# Antibody recognition of a DUF2493 domain-containing protein

The surface this antibody Fv covers on a DUF2493 domain-containing protein from Hyphomicrobiales is rich in arginine. Its loops and C-terminal tail present positive charges, while neighbouring helices and a strand add aromatic side chains.

Target: MTRLAVIGSRTFRDFPMLCRIIPAYKPSLIISGGCPLGADTFAEWWAELNGVDPLIYLPDGKPGGYHRRDRQIAEACDRLLAFWDGRSPGTRYTVNYARLIEKPVHVVRFKR

Starting antibody: VH: QVQLVQSGAEVKKPGASVKVSCKGSGYTSTEFIDHWVRQAPGQRLEWIGEILNENGLDYYNQKFKGRVTLTVDISASTAYMELSSLRSEDTAVYYCARSDLYSFHPGDFEVWGQGTLVTVSS VL: DVVMTQSPLSLPVTPGEPASISCRSSQSLDDDDGDGTPNWYLQKPGQSPQLLIYGTSNRYSGVPDRFSGSGSGTDFTLKISRVEAEDVGVYYCMQTNDDEDTFGQGTKVEIK

Nothing here is measured in a laboratory: the structures are computed, and each effect is judged from the predicted interface. Antibody residues are marked heavy or light, and unmarked residues belong to the target. Numbering is sequential along each chain. Each design is made from the baseline, the best design up to that point.

## CDR-H2 and CDR-L3 at the arginine loops

In the heavy L52F/N55S, light D98T/D101M design, predicted binding is severely impaired. In the starting antibody, light D98 forms a salt bridge with R10 and light D101 another with R87, while heavy L52 rests on G86 and heavy N55 grazes R109. The variant cannot be placed reliably on the target. Losing two charge pairs is a plausible cause, but the four substitutions cannot be separated.

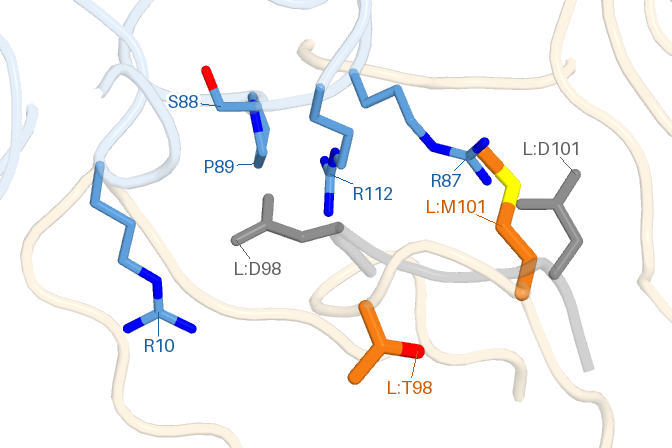
Light D98T/D101M near R10, R87 and R112, with old side chains gray, new ones orange and target residues blue. Each close-up shows one of several predicted models, with close polar atoms joined by dashes; the text goes by what most predictions agree on, which may be fewer bonds.

## CDR-L1 at Y66 and H67

With the starting antibody as the baseline, light D30E/G34T/G36P/N97T greatly raises predicted affinity. Two previously idle positions engage: light E30 lies against Y66, and light T34 hydrogen-bonds to H67. Light P36 makes no lasting contact, and light T97 keeps a backbone bond to R87.

The surrounding loop also shifts. Light D31 and D32 engage R10, light D33 moves to C35 and R69, and light D35 takes over its bonds to the backbone of Y66 and H67. Replacing two flexible glycines may favor a loop shape that presents these aspartates well. All four substitutions are carried forward.

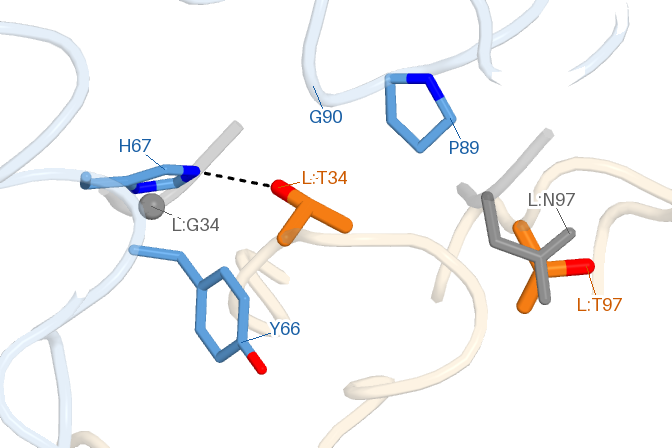
Light G34T/N97T with Y66, H67, P89 and G90, the old antibody laid onto the new pose.

## The heavy-chain loops and their light-chain neighbours

If you make heavy D58T/Y102R/S103I/P106E, predicted binding stays about where it was. Heavy position 58 loses its salt bridge to K111, and heavy position 102 leaves W84, R99 and R109. Heavy I103 only brushes N96, as the serine does, while heavy E106 stays against R92 and adds contact with Y93, including its backbone. Either the gain offsets the losses or the lost contacts matter little. The baseline stands.

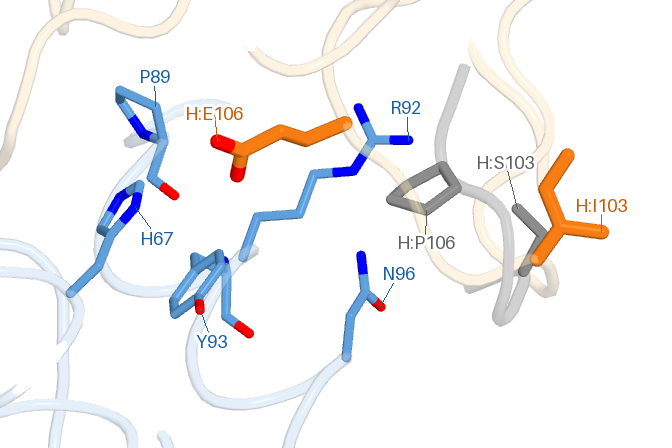
Heavy S103I/P106E beside R92, Y93 and N96.

The heavy D58S/Y102F, light D33P/D35E design shows impaired binding in the model. The K111 salt bridge goes again, and heavy F102 stays against W84 and R99 but lacks the hydroxyl to bond with R109. Light P33 cannot pair with R69, and light E35 bonds to the backbone of G64 instead of Y66 and H67. Since the previous design tolerates changes at both heavy positions, CDR-L1 is the likelier source of the loss.

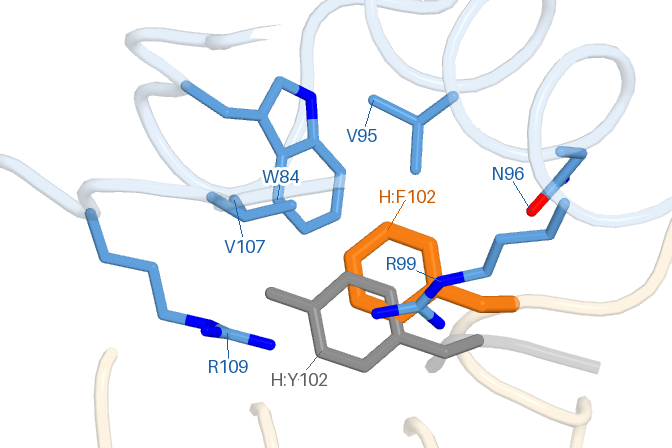
Heavy Y102F among W84, V95, N96, R99 and R109.

## The carboxylates of CDR-L3 and CDR-L1

Against the same baseline, light D101T lowers predicted affinity. The aspartate forms a salt bridge with R87, whereas threonine offers only a neutral hydrogen bond. This single substitution suggests that the charge itself matters here.

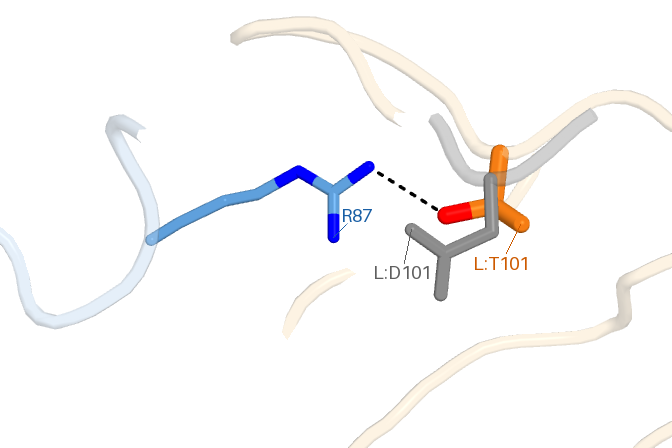
Light D101T beside R87.

If you combine heavy D108N with light D98E, modelled binding drops sharply. Heavy position 108 has no stable contact before or after. Light E98 still pairs with R10, but its backbone bonds to R87 and R112 disappear and the antibody sits differently. The extra methylene may prevent side chain and backbone from engaging together, although the lost heavy-chain charge could also contribute.

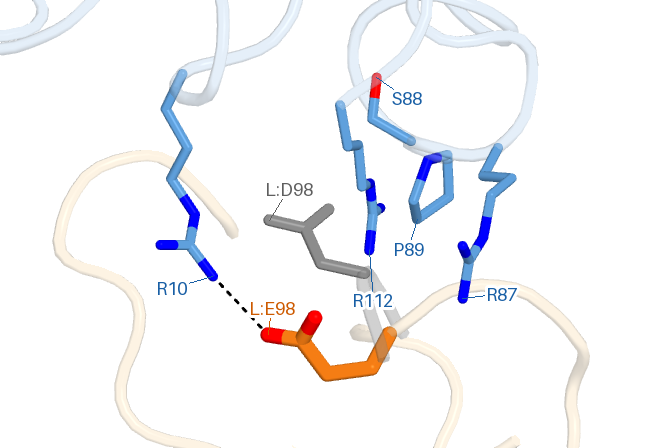
Light D98E among R10, R87 and R112.

Predicted binding of the light D35E variant is impaired. The aspartate lies against G64, Y66 and H67 and hydrogen-bonds to the backbone of the last two. Glutamate keeps these neighbours and still bonds to H67, but no longer to its backbone. The shorter carboxylate apparently fits this stretch of helical main chain better.

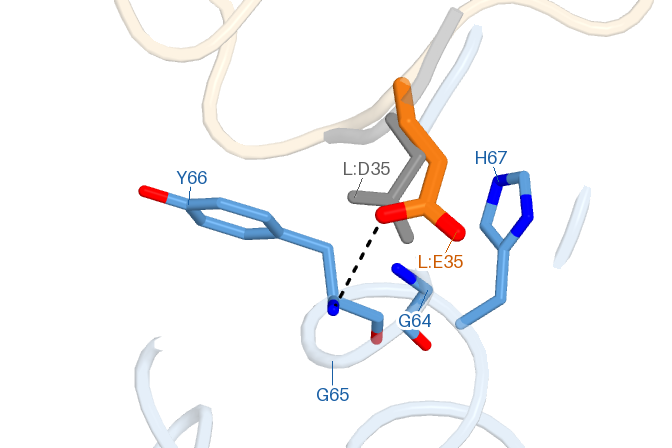
Light D35E against G64, G65, Y66 and H67.

Relative to the baseline, light D35E/D101T greatly lowers expected affinity. Light T101 again reduces the R87 salt bridge to a hydrogen bond, and light E35 now leaves its helix site for P89. Light D31 and D32 release R10, the latter turning to Y66 and R69. Each substitution is unfavorable alone, and together they seem to unseat CDR-L1.

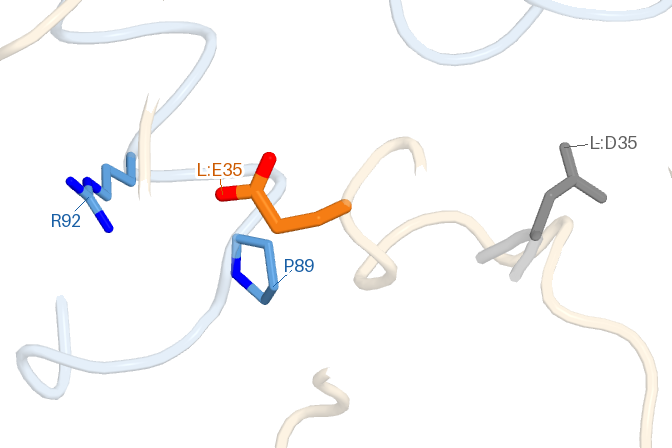
Light D35E near P89 and R92, the old antibody laid onto the new pose.

## From the C-terminal tail to R69 and R87

If you make heavy Y59I with light D99W, predicted binding falls steeply. In the baseline, heavy Y59 bonds to the backbone of D85 and lies against R87 and R112, while light D99 pairs with R112. Isoleucine lacks the ring and hydroxyl, tryptophan lacks the charge, and no dependable complex emerges. Both changes remove partners of R112, so neither can be blamed alone.

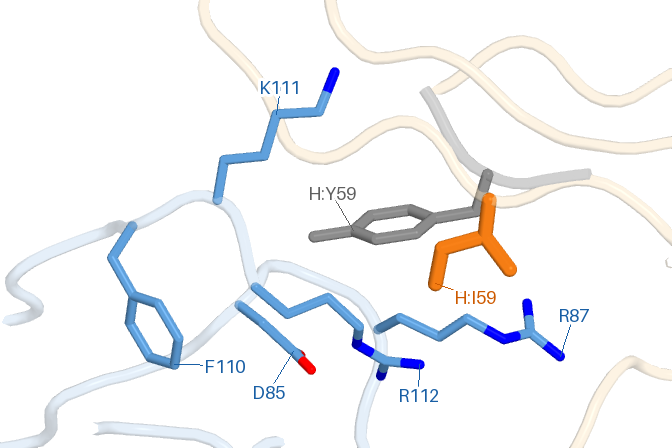
Heavy Y59I near D85, R87 and R112, the variant laid onto the earlier design's pose.

For the light D33E variant, computed binding is essentially unchanged. Glutamate preserves the contacts with C35 and Y66 and the salt bridge to R69, and avoids the close approach to negatively charged D40. Neither that relief nor new CDR-H3 contacts bring a clear benefit. This site appears to accept either acid, and the baseline keeps aspartate.

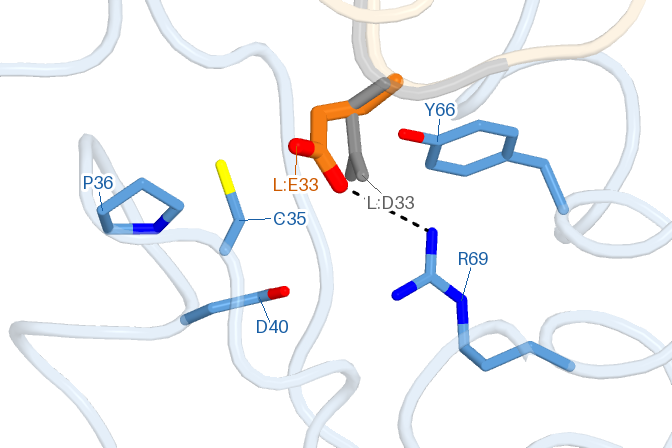
Light D33E among C35, D40, Y66 and R69.

Compared with the baseline, heavy E50Q/D108I with light D98T/D99L greatly lowers predicted affinity. Heavy D108 has no steady partner, but heavy E50 pairs with R87, light D98 with R10 and light D99 with R112. With all four acids gone, the model finds no convincing placement, probably because the antibody no longer complements the clustered arginines.

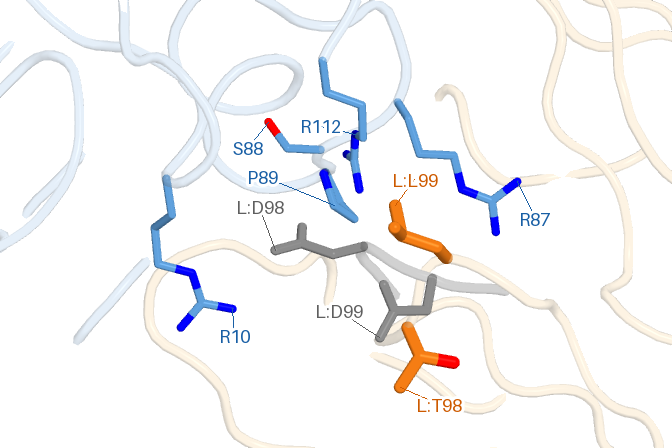
Light D98T/D99L near R10, R87 and R112.

## The N96 helix and the R109 strand

If you make heavy F104L, predicted binding goes up. The phenylalanine only skims N96, whereas leucine settles against R99, and heavy D58 gains a backbone bond to K111. A smaller, branched side chain may fit this helix face more easily than a rigid ring. The substitution joins the baseline.

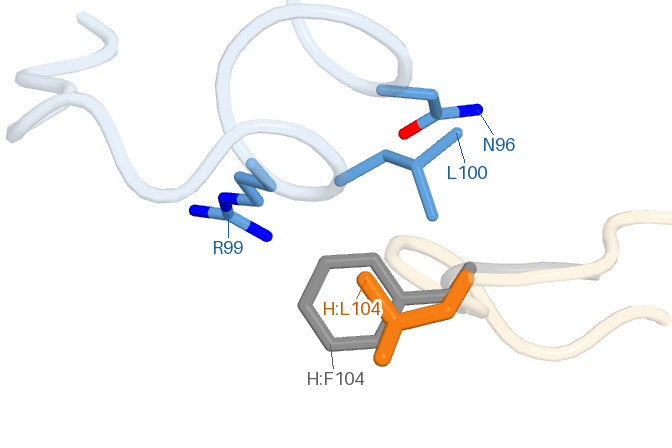
Heavy F104L beside N96, R99 and L100.

Modelled binding of the heavy N55D, light L29P design is improved. Where the asparagine barely reaches R109, heavy D55 forms a salt bridge, replacing the one from heavy E54. Light P29 meets Y66, which the leucine does not, while light E30 and T34 lose their hold on Y66 and H67. CDR-H3 also gains backbone bonds to R92 and N96. Either substitution could be responsible, and both are carried forward.

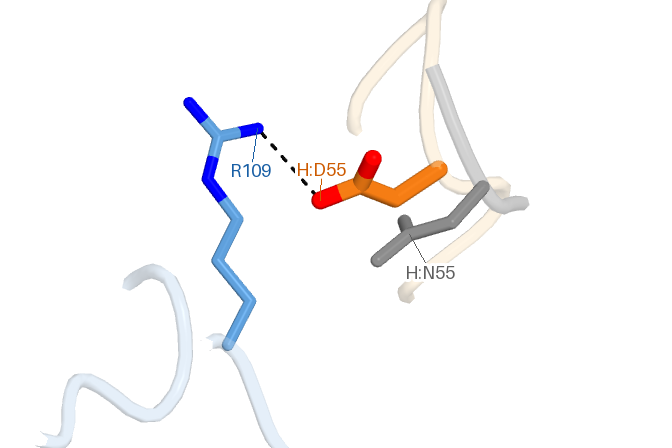
Heavy N55D beside R109.

## The light chain around P89

Against this baseline, light D35L/T97E greatly lowers predicted affinity. Leucine cannot reproduce the aspartate's bonds to the backbone of Y66 and H67, and is left grazing P89. Light E97 keeps the backbone bond to R87, while several heavy-chain contacts rearrange. The lost aspartate is the likelier cause, given the earlier glutamate result at that position, but light T97E is not tested alone.

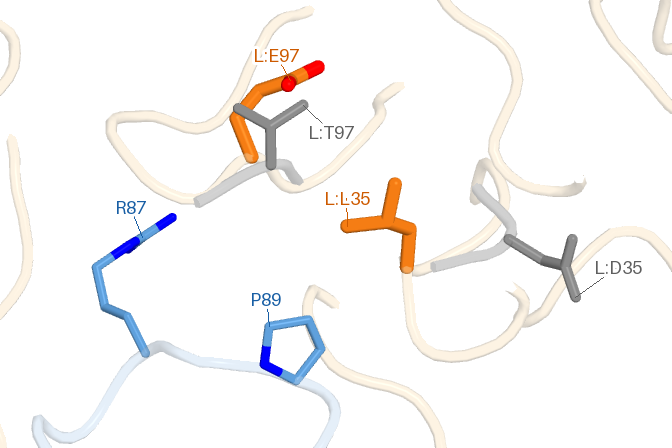
Light D35L/T97E near R87 and P89, the old antibody laid onto the new pose.

If you make light T34H, expected binding stays about level. The threonine now only brushes Y66, H67, P89 and G90, and histidine rests more fully on P89 and G90. That extra contact seems to add little, and the substitution is not kept.

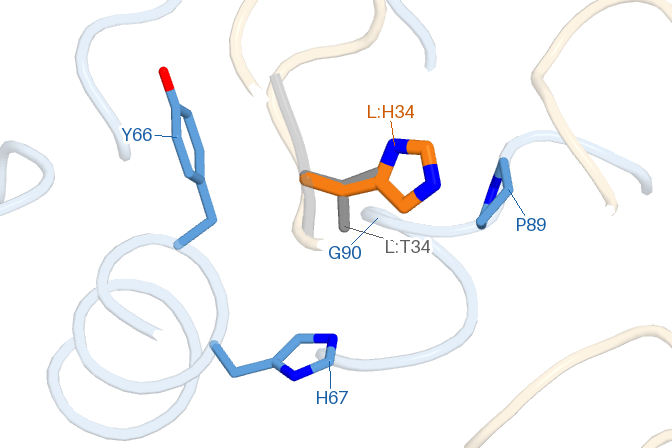
Light T34H among Y66, H67, P89 and G90.

## The interface as a whole

The best design carries heavy N55D/F104L and light L29P/D30E/G34T/G36P/N97T. Its interface is modelled with confidence, and it is predicted to bind far better than the starting antibody.

Final antibody: VH: QVQLVQSGAEVKKPGASVKVSCKGSGYTSTEFIDHWVRQAPGQRLEWIGEILNEDGLDYYNQKFKGRVTLTVDISASTAYMELSSLRSEDTAVYYCARSDLYSLHPGDFEVWGQGTLVTVSS VL: DVVMTQSPLSLPVTPGEPASISCRSSQSPEDDDTDPTPNWYLQKPGQSPQLLIYGTSNRYSGVPDRFSGSGSGTDFTLKISRVEAEDVGVYYCMQTTDDEDTFGQGTKVEIK

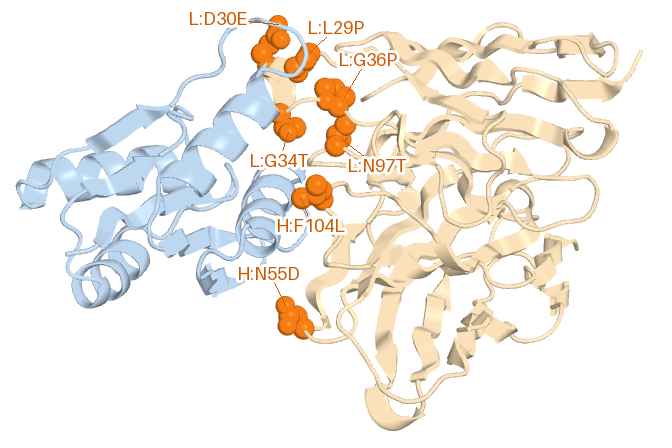
The final complex, with the target pale blue, the antibody pale orange and side chains that differ from the start as orange spheres.

The predictions favor carboxylates facing the target's arginine loops: light D98 at R10, light D99 at R112, and light D101 with heavy E50 at R87, flanked by aromatic heavy Y59. Of these, only light D101 is tested in isolation. They also favor a short aspartate at light 35 for the backbone of Y66 and H67, and leucine over phenylalanine at heavy 104. An acid at heavy 55 and a CDR-L1 with fewer glycines and more prolines are supported as parts of combined substitutions.

There is latitude at light 33, which takes either acid, and at light 34, which takes threonine or histidine. The predictions argue against neutralizing the CDR-L3 acids, against making light 35 longer or hydrophobic and, less certainly, against lengthening light 98. On this surface, the reach of a carboxylate can matter as well as its charge.